# Designing a nanobody against a bS18 acetyltransferase

How can a binder cover a surface where leucines and isoleucines lie among arginines, lysines and aspartates? It has to bury nonpolar side chains while leaving charged ones a partner or access to water. That is the problem at this site on the [ribosomal protein bS18]-alanine N-acetyltransferase of Bacillota.

Target sequence: MQPADAPALYKIECEAFSKPWSVSSLTALACAPNAIARIALIGEDIVGYYSLYRSFEEGDINNIAVRSDMRGRGIGTLLMRDMLSVCKQSGIDRLFLEVRASNVAAIALYEKFSFRQYSVRKKYYDGEEDAFQYALLI

Starting nanobody: QVQLQESGGGLVQAGGSLRLSCAASAANIDDYLMGWYRQAPGKERAAAAAASSLGVTLAADSVKGRFTISRDNAKNTVYLQMNSLKPEDTAVYYCAAWETFNPSIEYWGQGTQVTVSS

Modelled complex:
């Protein structure tokens, strides 16, 4: 992931989330020394991405997103496999994330990779929707 | 149960090129995620590039612009074109396959050695 990718990632963010990361935040993510962020392509077109922040052996997953017209085609699996490989290379052995309770597709993907829910933050999103907290030991 | 056989490794001078091939048998690669991984001596196996049957690709930053993964589903074969090779690209390169919707099922080739001399 490079700073120049941020405008395309912003479009994916707008499709996937009610509060998308801004272009400036995505640019900063691409430059952050503690960030791991990678993109999936068809040709030169970005079709999905993931990012996380690392702290020692821990990773906090920010987003995994696939362009809306490309969903249901295994791209989430591709991204997740890449993320786990990069985490192992980096010495990360614990991953954490928060996800909207209504995001059934993302939850299904996380559970297929053996993430387990460990907590709930009530009304975390916009004061109205619960966040499920998931973890994976690698 | 897909079976994978890599070929095309060898010794090459820095700045040179190699093309790795991974021939699949016993199953069609159409239904699989395909990838190339590499393991340098004393290091963990790392993703170099991956592709889906739809041509979606993901490449490591260290190889971006130099390595291109491609697949030919009609020949049941996956390729890794490696250009502008550097000594740090020296590794055993592995072809891998995963079922798209059952990621716990994975298949690996035996690996092919790539050695880049300065």
């Amino acid at each position: 992931m490079q700073p120049a990718d941020a405008p395309a990632l912003y479009k994916i963010e707008c499709e996937a989330f009610s509060k998308p990361w801004s272009v400036s935040s995505l640019t900063a993510l691409a430059c952050a020394p503690n960030a791991i962020a990678r993109i999936a392509l068809i040709g030169e077109d970005i079709v999905g991405y993931y990012s996380l922040y690392r702290s020692f052996e821990e990773g906090d997953i920010n987003n995994i997103a696939v362009r809306s017209d490309m969903r249901g085609r295994g791209i989430g699996t591709l991204l997740m496999r890449d993320m786990l490989s990069v985490c192992k290379q980096s010495g990360i052995d614990r991953l954490f994330l928060e996800v909207r309770a209504s995001n059934v597709a993302a939850i299904a993907l996380y559970e297929k990779f053996s993430f387990r829910q460990y907590s709930v933050r009530k009304k975390y999103y916009d004061g109205e929707e619960d966040a499920f907290q998931y973890a994976l030991l690698i | 149960q897909v079976q994978l056989q890599e070929s095309g490794g060898g010794l090459v001078q820095a700045g040179g090129s190699l093309r790795l091939s991974c021939a699949a048998s016993a199953a069609n690669i159409d239904d699989y995620l395909m990838g190339w991984y590499r393991q340098a001596p004393g290091k963990e196996r790392a993703a170099a590039a991956a592709a889906s049957s739809l041509g979606v690709t993901l490449a490591a930053d260290s190889v971006k612009g130099r390595f291109t993964i491609s697949r030919d589903n009609a020949k049941n074969t996956v390729y890794l074109q490696m250009n502008s090779l550097k000594p740090e690209d020296t590794a055993v390169y592995y072809c891998a396959a995963w079922e798209t919707f059952n990621p716990s099922i994975e298949y690996w080739g035996q690996g092919t050695q790539v050695t880049v001399s300065s």

Every structure and binding effect described here is computed, and nothing has been measured. Numbering runs sequentially along each chain, without an antibody scheme. Each step makes substitutions in the incumbent, the best nanobody so far.

## 1. L33F and T57E

Binder L33, in CDR1, rests on target T77 and L78, while T57, in CDR2, hydrogen-bonds to the backbone of target L41. What follows from L33F and T57E?

Predicted binding is reduced, and no reliable pose emerges. The ring may crowd the target helix, or glutamate may disturb the backbone pairing.

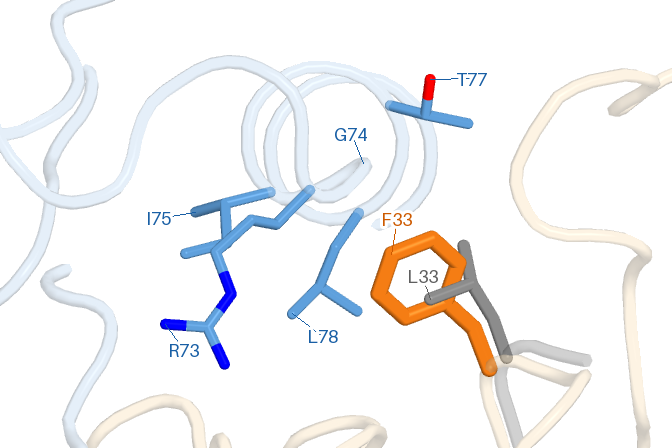
L33F near target T77 and L78, with the old side chain gray, the new one orange and target residues blue. Dashes in these pictures mark polar contacts in a single prediction; the text counts only contacts that most of the models share.

## 2. L54R and G55K

In CDR2, L54 lies against target R73, and G55 grazes target L41 and I42. How do L54R and G55K fare?

The predicted loss is large. The binder cannot be placed with confidence, but two new positive charges near target R73 could be repulsive.

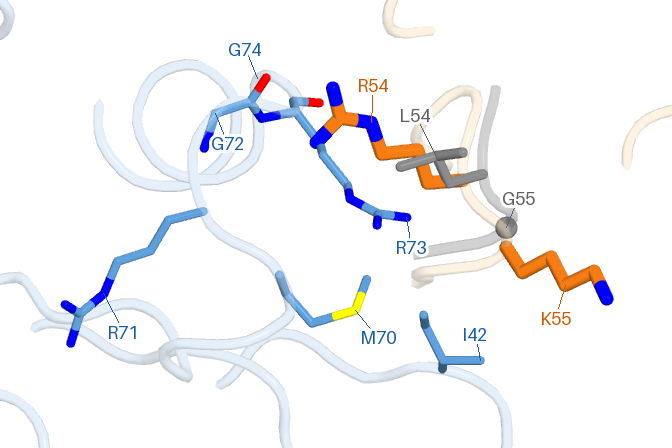
L54R and G55K, overlaid on the incumbent's pose, near target I42, R71 and R73.

## 3. L54I and P103E

Binder L54 touches target R73. P103, in CDR3, meets target K112 and F113 and hydrogen-bonds through its backbone to target R81. What do L54I and P103E do?

They are expected to hurt, and the starting design stays. The new contacts are uncertain; glutamate may lose more nonpolar packing than it recovers through attraction to lysine.

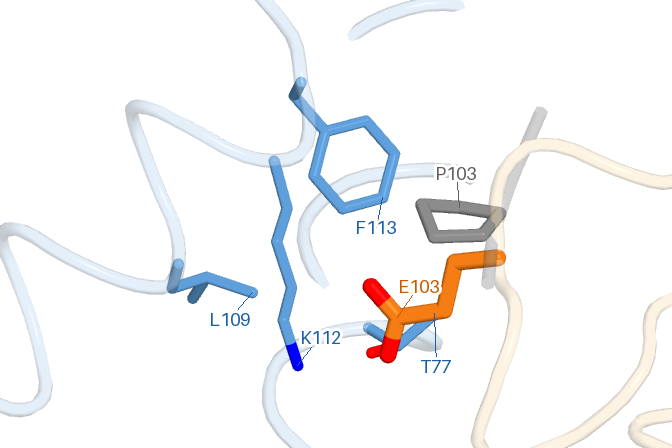
P103E, overlaid on the incumbent's pose, near target K112 and F113.

## 4. A50V and W98L

A50, in CDR2, only brushes target L78, while W98, in CDR3, leans on target R81. What happens with A50V and W98L?

A large predicted gain makes this the incumbent. V50 now packs against target L78, and L98 keeps the arginine contact. Target R81 gains hydrogen bonds to the backbones of binder E99 and N102 and loses the one to P103; binder L33 leaves target T77. Valine may fill a gap while leucine lets CDR3 settle, though their contributions cannot be separated.

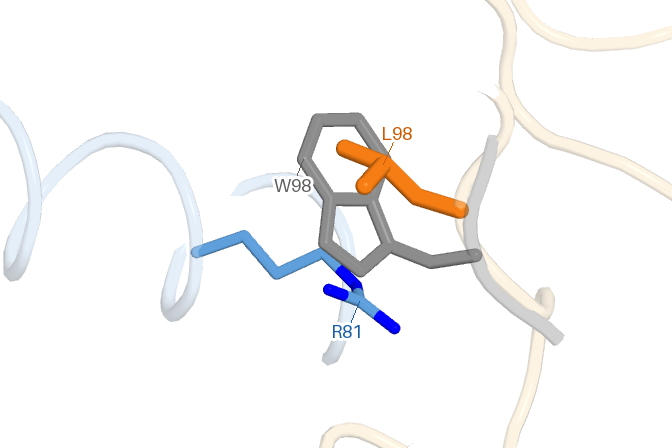
W98L beside target R81.

## 5. L58F and E106N

L58, in CDR2, sits among target I39, L78 and D82, and E106, in CDR3, forms a salt bridge with target R81. Do L58F and E106N help or hurt?

The variant badly underperforms in silico, with no dependable pose. Asparagine cannot keep the salt bridge, and phenylalanine may be too bulky between the target's strand and helix.

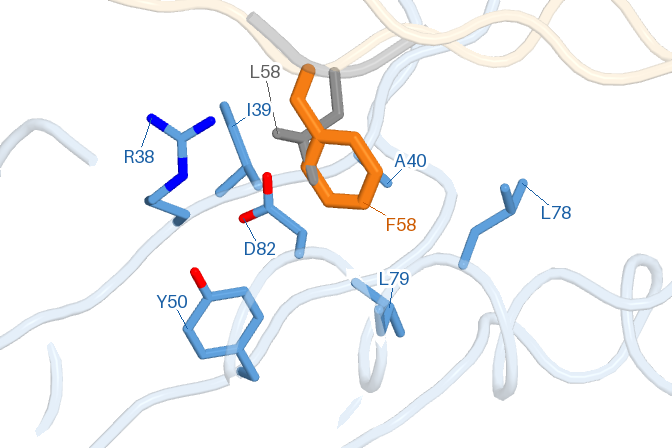
L58F among target I39, L78 and D82.

## 6. L33V and V56L

Binder L33 touches target L78, while V56, in CDR2, nestles among target I42, V47, I75 and L78. What comes of L33V and V56L?

Predicted binding is sharply reduced, and the pose is unresolved. Both substitutions stay nonpolar, which points to shape: valine may fall short at 33, or leucine may overfill the pocket at 56.

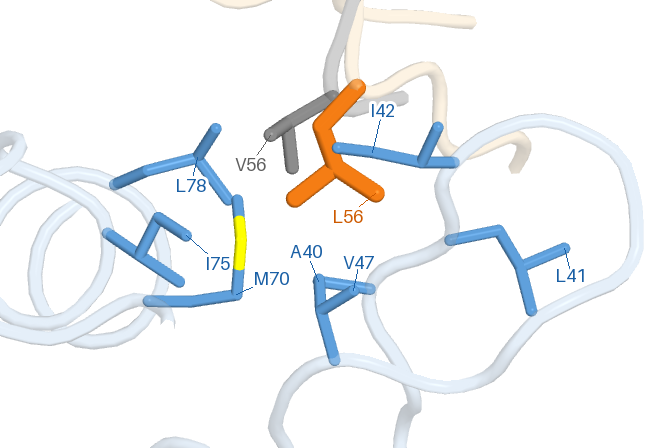
V56L, overlaid on the incumbent's pose, among target I42, V47, I75 and L78.

## 7. L98D and F101T

In CDR3, L98 contacts target R81, while F101 covers target G72, R73 and G74 and makes a backbone hydrogen bond to target K112. How do L98D and F101T compare?

They are predicted to be very harmful. D98 still touches target R81, but T101 scarcely reaches it, and the shifted binder loses contacts with target V47 and Q89. An acid beside arginine apparently cannot offset the nonpolar surface removed.

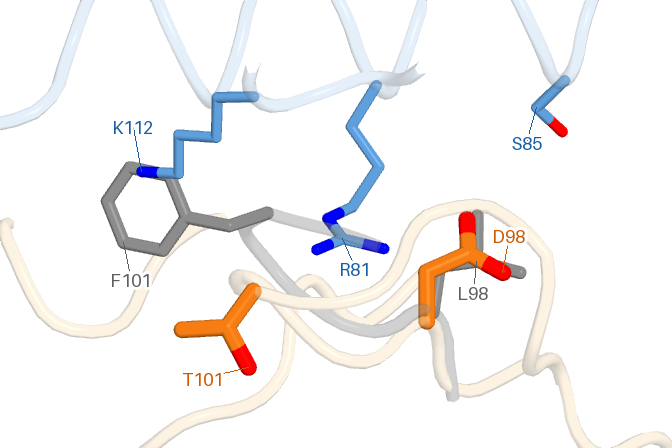
F101T and L98D near target R81, S85 and K112, with the old binder overlaid on the new pose.

## 8. V56L and P103T

Binder V56 occupies the pocket around target I42 and I75, and P103 rests on target K112 and F113. What is the effect of V56L with P103T?

The result is a large predicted loss without a trustworthy pose. A second loss involving V56L suggests a tight pocket, although removing proline could also loosen CDR3.

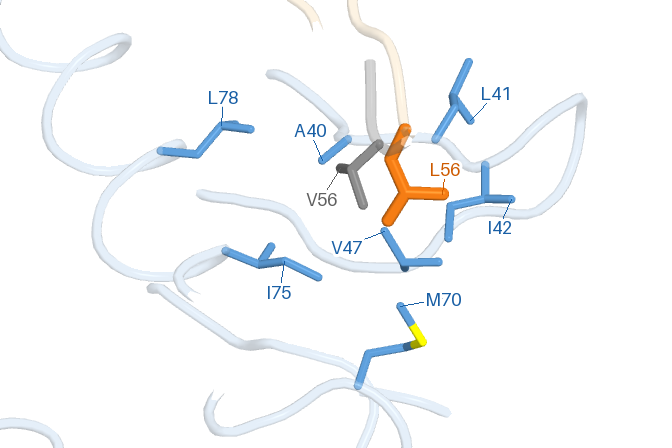
V56L, overlaid on the incumbent's pose, near target I42, I75 and L78.

## 9. L98W and T100I

Binder L98 meets target R81, and T100, also in CDR3, skims target R73, G74 and T77. Where do L98W and T100I lead?

The pair is expected to hurt greatly. No clear pose explains why, though the result fits the idea from step 4 that leucine suits position 98 better than tryptophan.

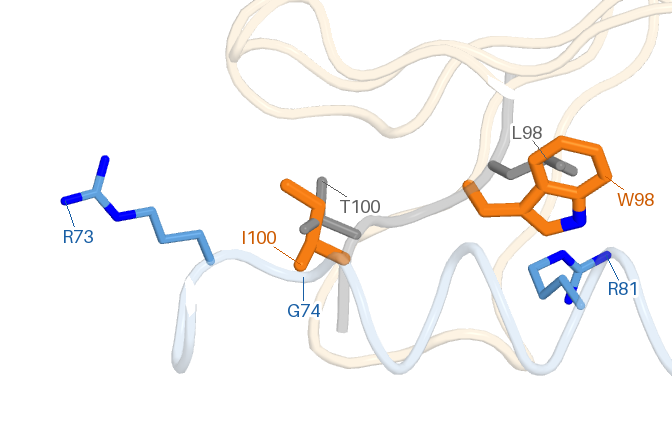
T100I and L98W near target R73, G74 and R81.

## 10. L33T and P103Y

Binder L33 contacts target L78, and P103 contacts target K112 and F113. What changes with L33T and P103Y?

Predicted binding is much reduced, and the binder's placement is uncertain. Threonine offers less nonpolar reach, and tyrosine lacks proline's backbone constraint; either might matter.

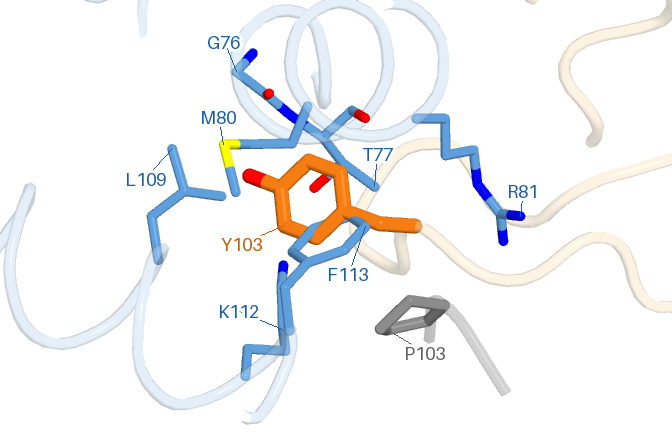
P103Y, overlaid on the incumbent's pose, near target R81, K112 and F113.

## 11. L58I and T100V

Binder L58 packs against target I39, L78 and D82, while T100 lightly touches target R73, G74 and T77. How do L58I and T100V fare?

Predicted binding is improved, and both are carried forward. I58 keeps the same neighbours, and the backbone hydrogen bond to target K112 passes from binder F101 to V100. Binder D61 gains a salt bridge with target R38, P103 regains its bond to target R81, and F101 leaves target R73 and G74. Replacing a hydroxyl with a methyl may rearrange CDR3, but neither substitution is tested alone.

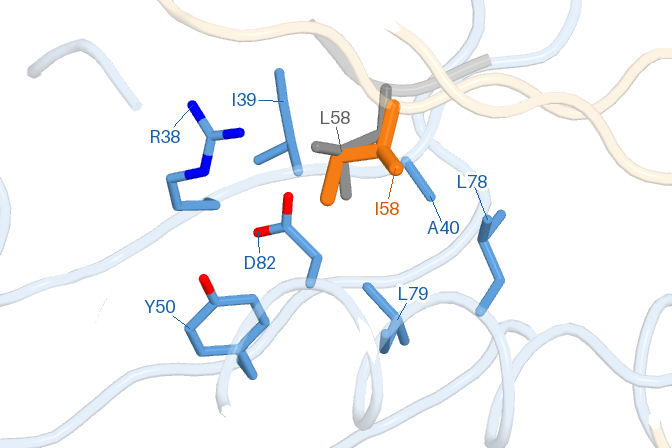
L58I among target I39, L78 and D82.

## 12. L54D and I58L

Binder L54 lies on target R73, and I58 on target I39, L78 and D82. What do L54D and I58L bring?

They bring a large predicted loss and no credible pose. Earlier incumbents carry L58, so suspicion falls on D54: packing along the target arginine may matter more than opposing its charge.

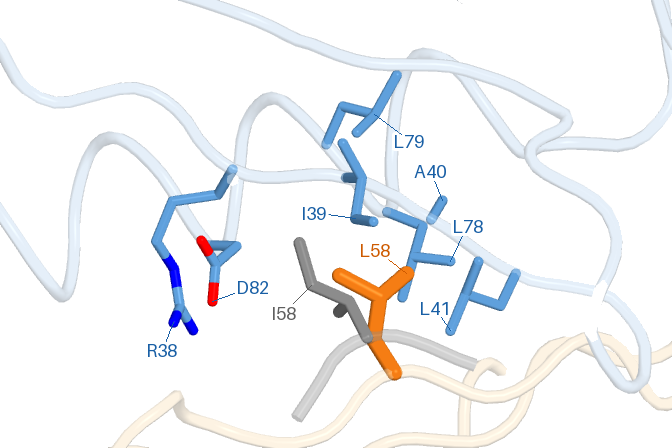
I58L, overlaid on the incumbent's pose, near target I39, L78 and D82.

## 13. I58L and F101L

Binder I58 contacts target I39, L78 and D82, while F101 now only grazes target K112. What happens when I58L accompanies F101L?

This variant outperforms the incumbent in silico and replaces it. The pose shifts: L58 meets target R38, I39, A40 and D82, while L101 brushes target T77 and K112. Binder L33 trades target T77 and L78 for D82, and framework Y37 hydrogen-bonds to target S85 and touches target Q89. Since L101 contacts so little, the benefit may come from repositioning the whole binder.

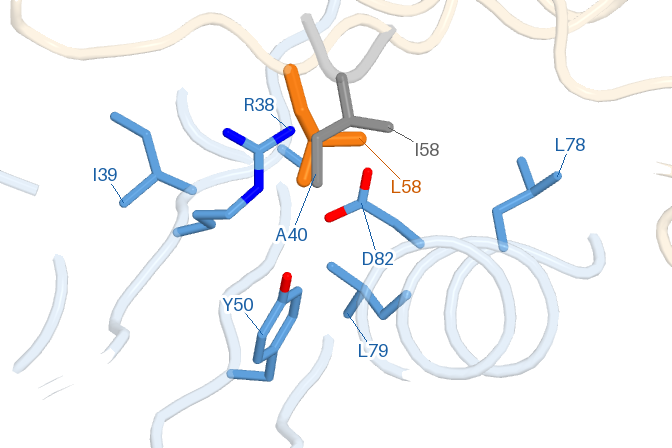
I58L among target R38, I39, A40 and D82.

## 14. L58I and V100T

Binder L58 spans target R38, I39, A40 and D82, and V100 now rests on target L78. What follows from L58I and V100T?

They are predicted to be strongly harmful. I58 returns to target I39, L78 and D82, T100 makes a backbone hydrogen bond to target K112, and binder Y37 loses both new contacts. The incumbent's pose may depend on leucine's shape, valine's nonpolar surface, or both.

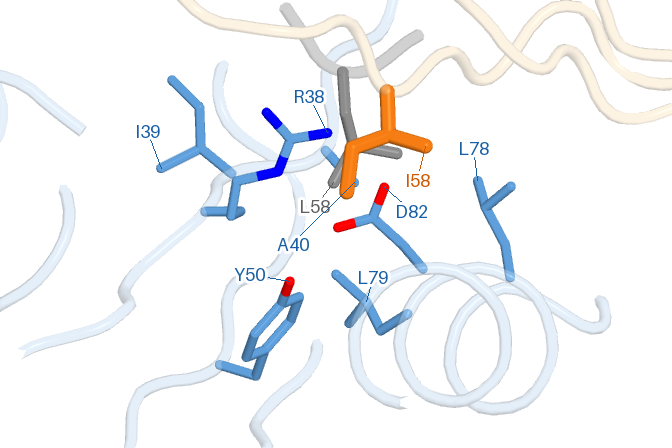
L58I near target R38, I39, L78 and D82.

## 15. S52T and L101F

S52, in CDR2, sits against target L78, and L101 skims target T77 and K112. Do S52T and L101F help or hurt?

The predicted loss is large. T52 only brushes target R73, G74 and L78, and F101 hardly reaches target K112. The pose shifts and binder Y37 again loses its contacts, perhaps because added bulk displaces the loops.

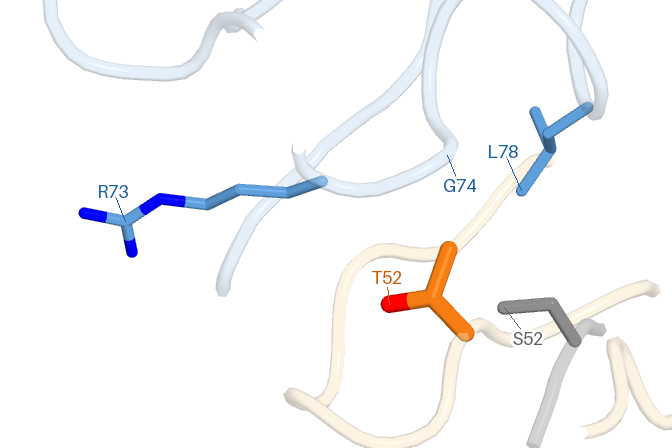
S52T near target R73, G74 and L78.

## 16. L54F and P103N

Binder L54 now just grazes target R73, while P103 packs against target R81, L84 and F113 and keeps its backbone hydrogen bond. How do L54F and P103N compare?

The variant underperforms heavily in silico, with no settled pose. Proline's compact, rigid ring may be needed here, though its replacements always come with another substitution.

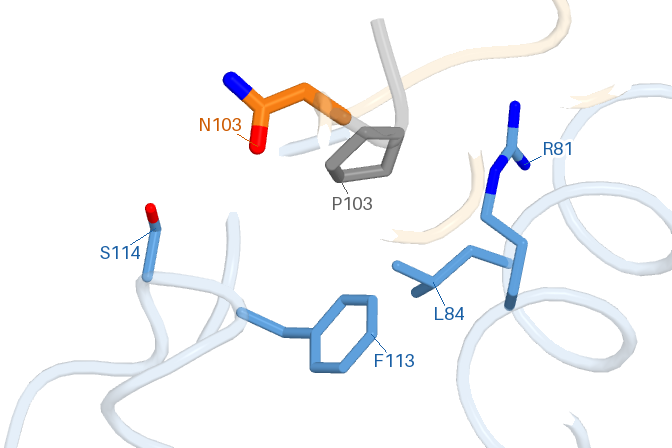
P103N, overlaid on the incumbent's pose, near target R81, L84 and F113.

## 17. L33V and V56P

Binder L33 touches target D82, and V56 fits among target I42, I75 and L78. What do L33V and V56P do?

They are expected to hurt severely, and the contacts cannot be assigned. Proline might distort the adjacent pairing of binder T57 with target L41, or valine may again be too short at 33.

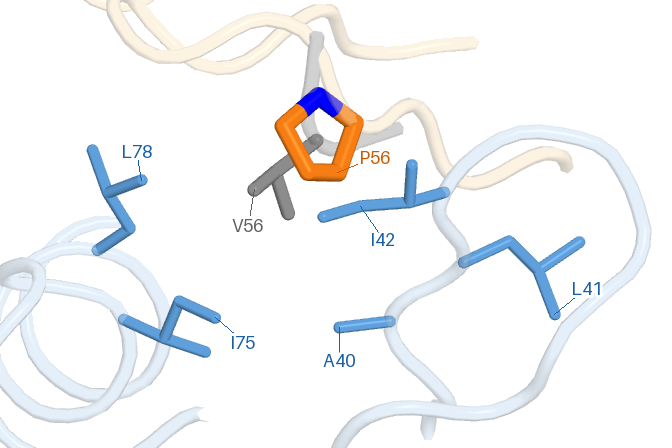
V56P, overlaid on the incumbent's pose, near target L41, I42, I75 and L78.

## What this target wants

The best design comes from step 13. It carries A50V, W98L, T100V and F101L, has a confidently modelled interface, and far outperforms the start in silico.

Final nanobody: QVQLQESGGGLVQAGGSLRLSCAASAANIDDYLMGWYRQAPGKERAAAAVASSLGVTLAADSVKGRFTISRDNAKNTVYLQMNSLKPEDTAVYYCAALEVLNPSIEYWGQGTQVTVSS

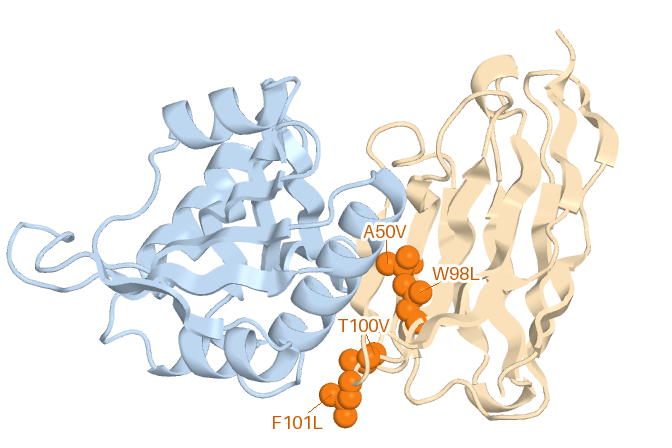
The final complex, with the target pale blue, the binder pale orange and side chains that differ from the start as orange spheres.

The predictions favor modest aliphatic side chains on the binder: V56 among target I42, I75 and L78, V100 against target L78, and L58 along target R38 to A40. They also favor the combination of V50, L98 and L101, although these make little direct contact in the final pose, and keeping P103 against target L84 and F113.

Polar contacts surround this packing. Binder T57 pairs with the backbone of target L41, and the backbones of binder E99, P103 and I105 hold target R81. Binder Y37 hydrogen-bonds to target S85, while binder K64 and E106 form salt bridges with target D5 and K88, respectively.

The predictions disfavor variants that add charge at binder positions 54, 55, 57, 98 or 103, introduce aromatic rings into the contact loops, or replace L33, L54, V56 or P103. Because every step changes two residues, these preferences for individual positions remain inferences.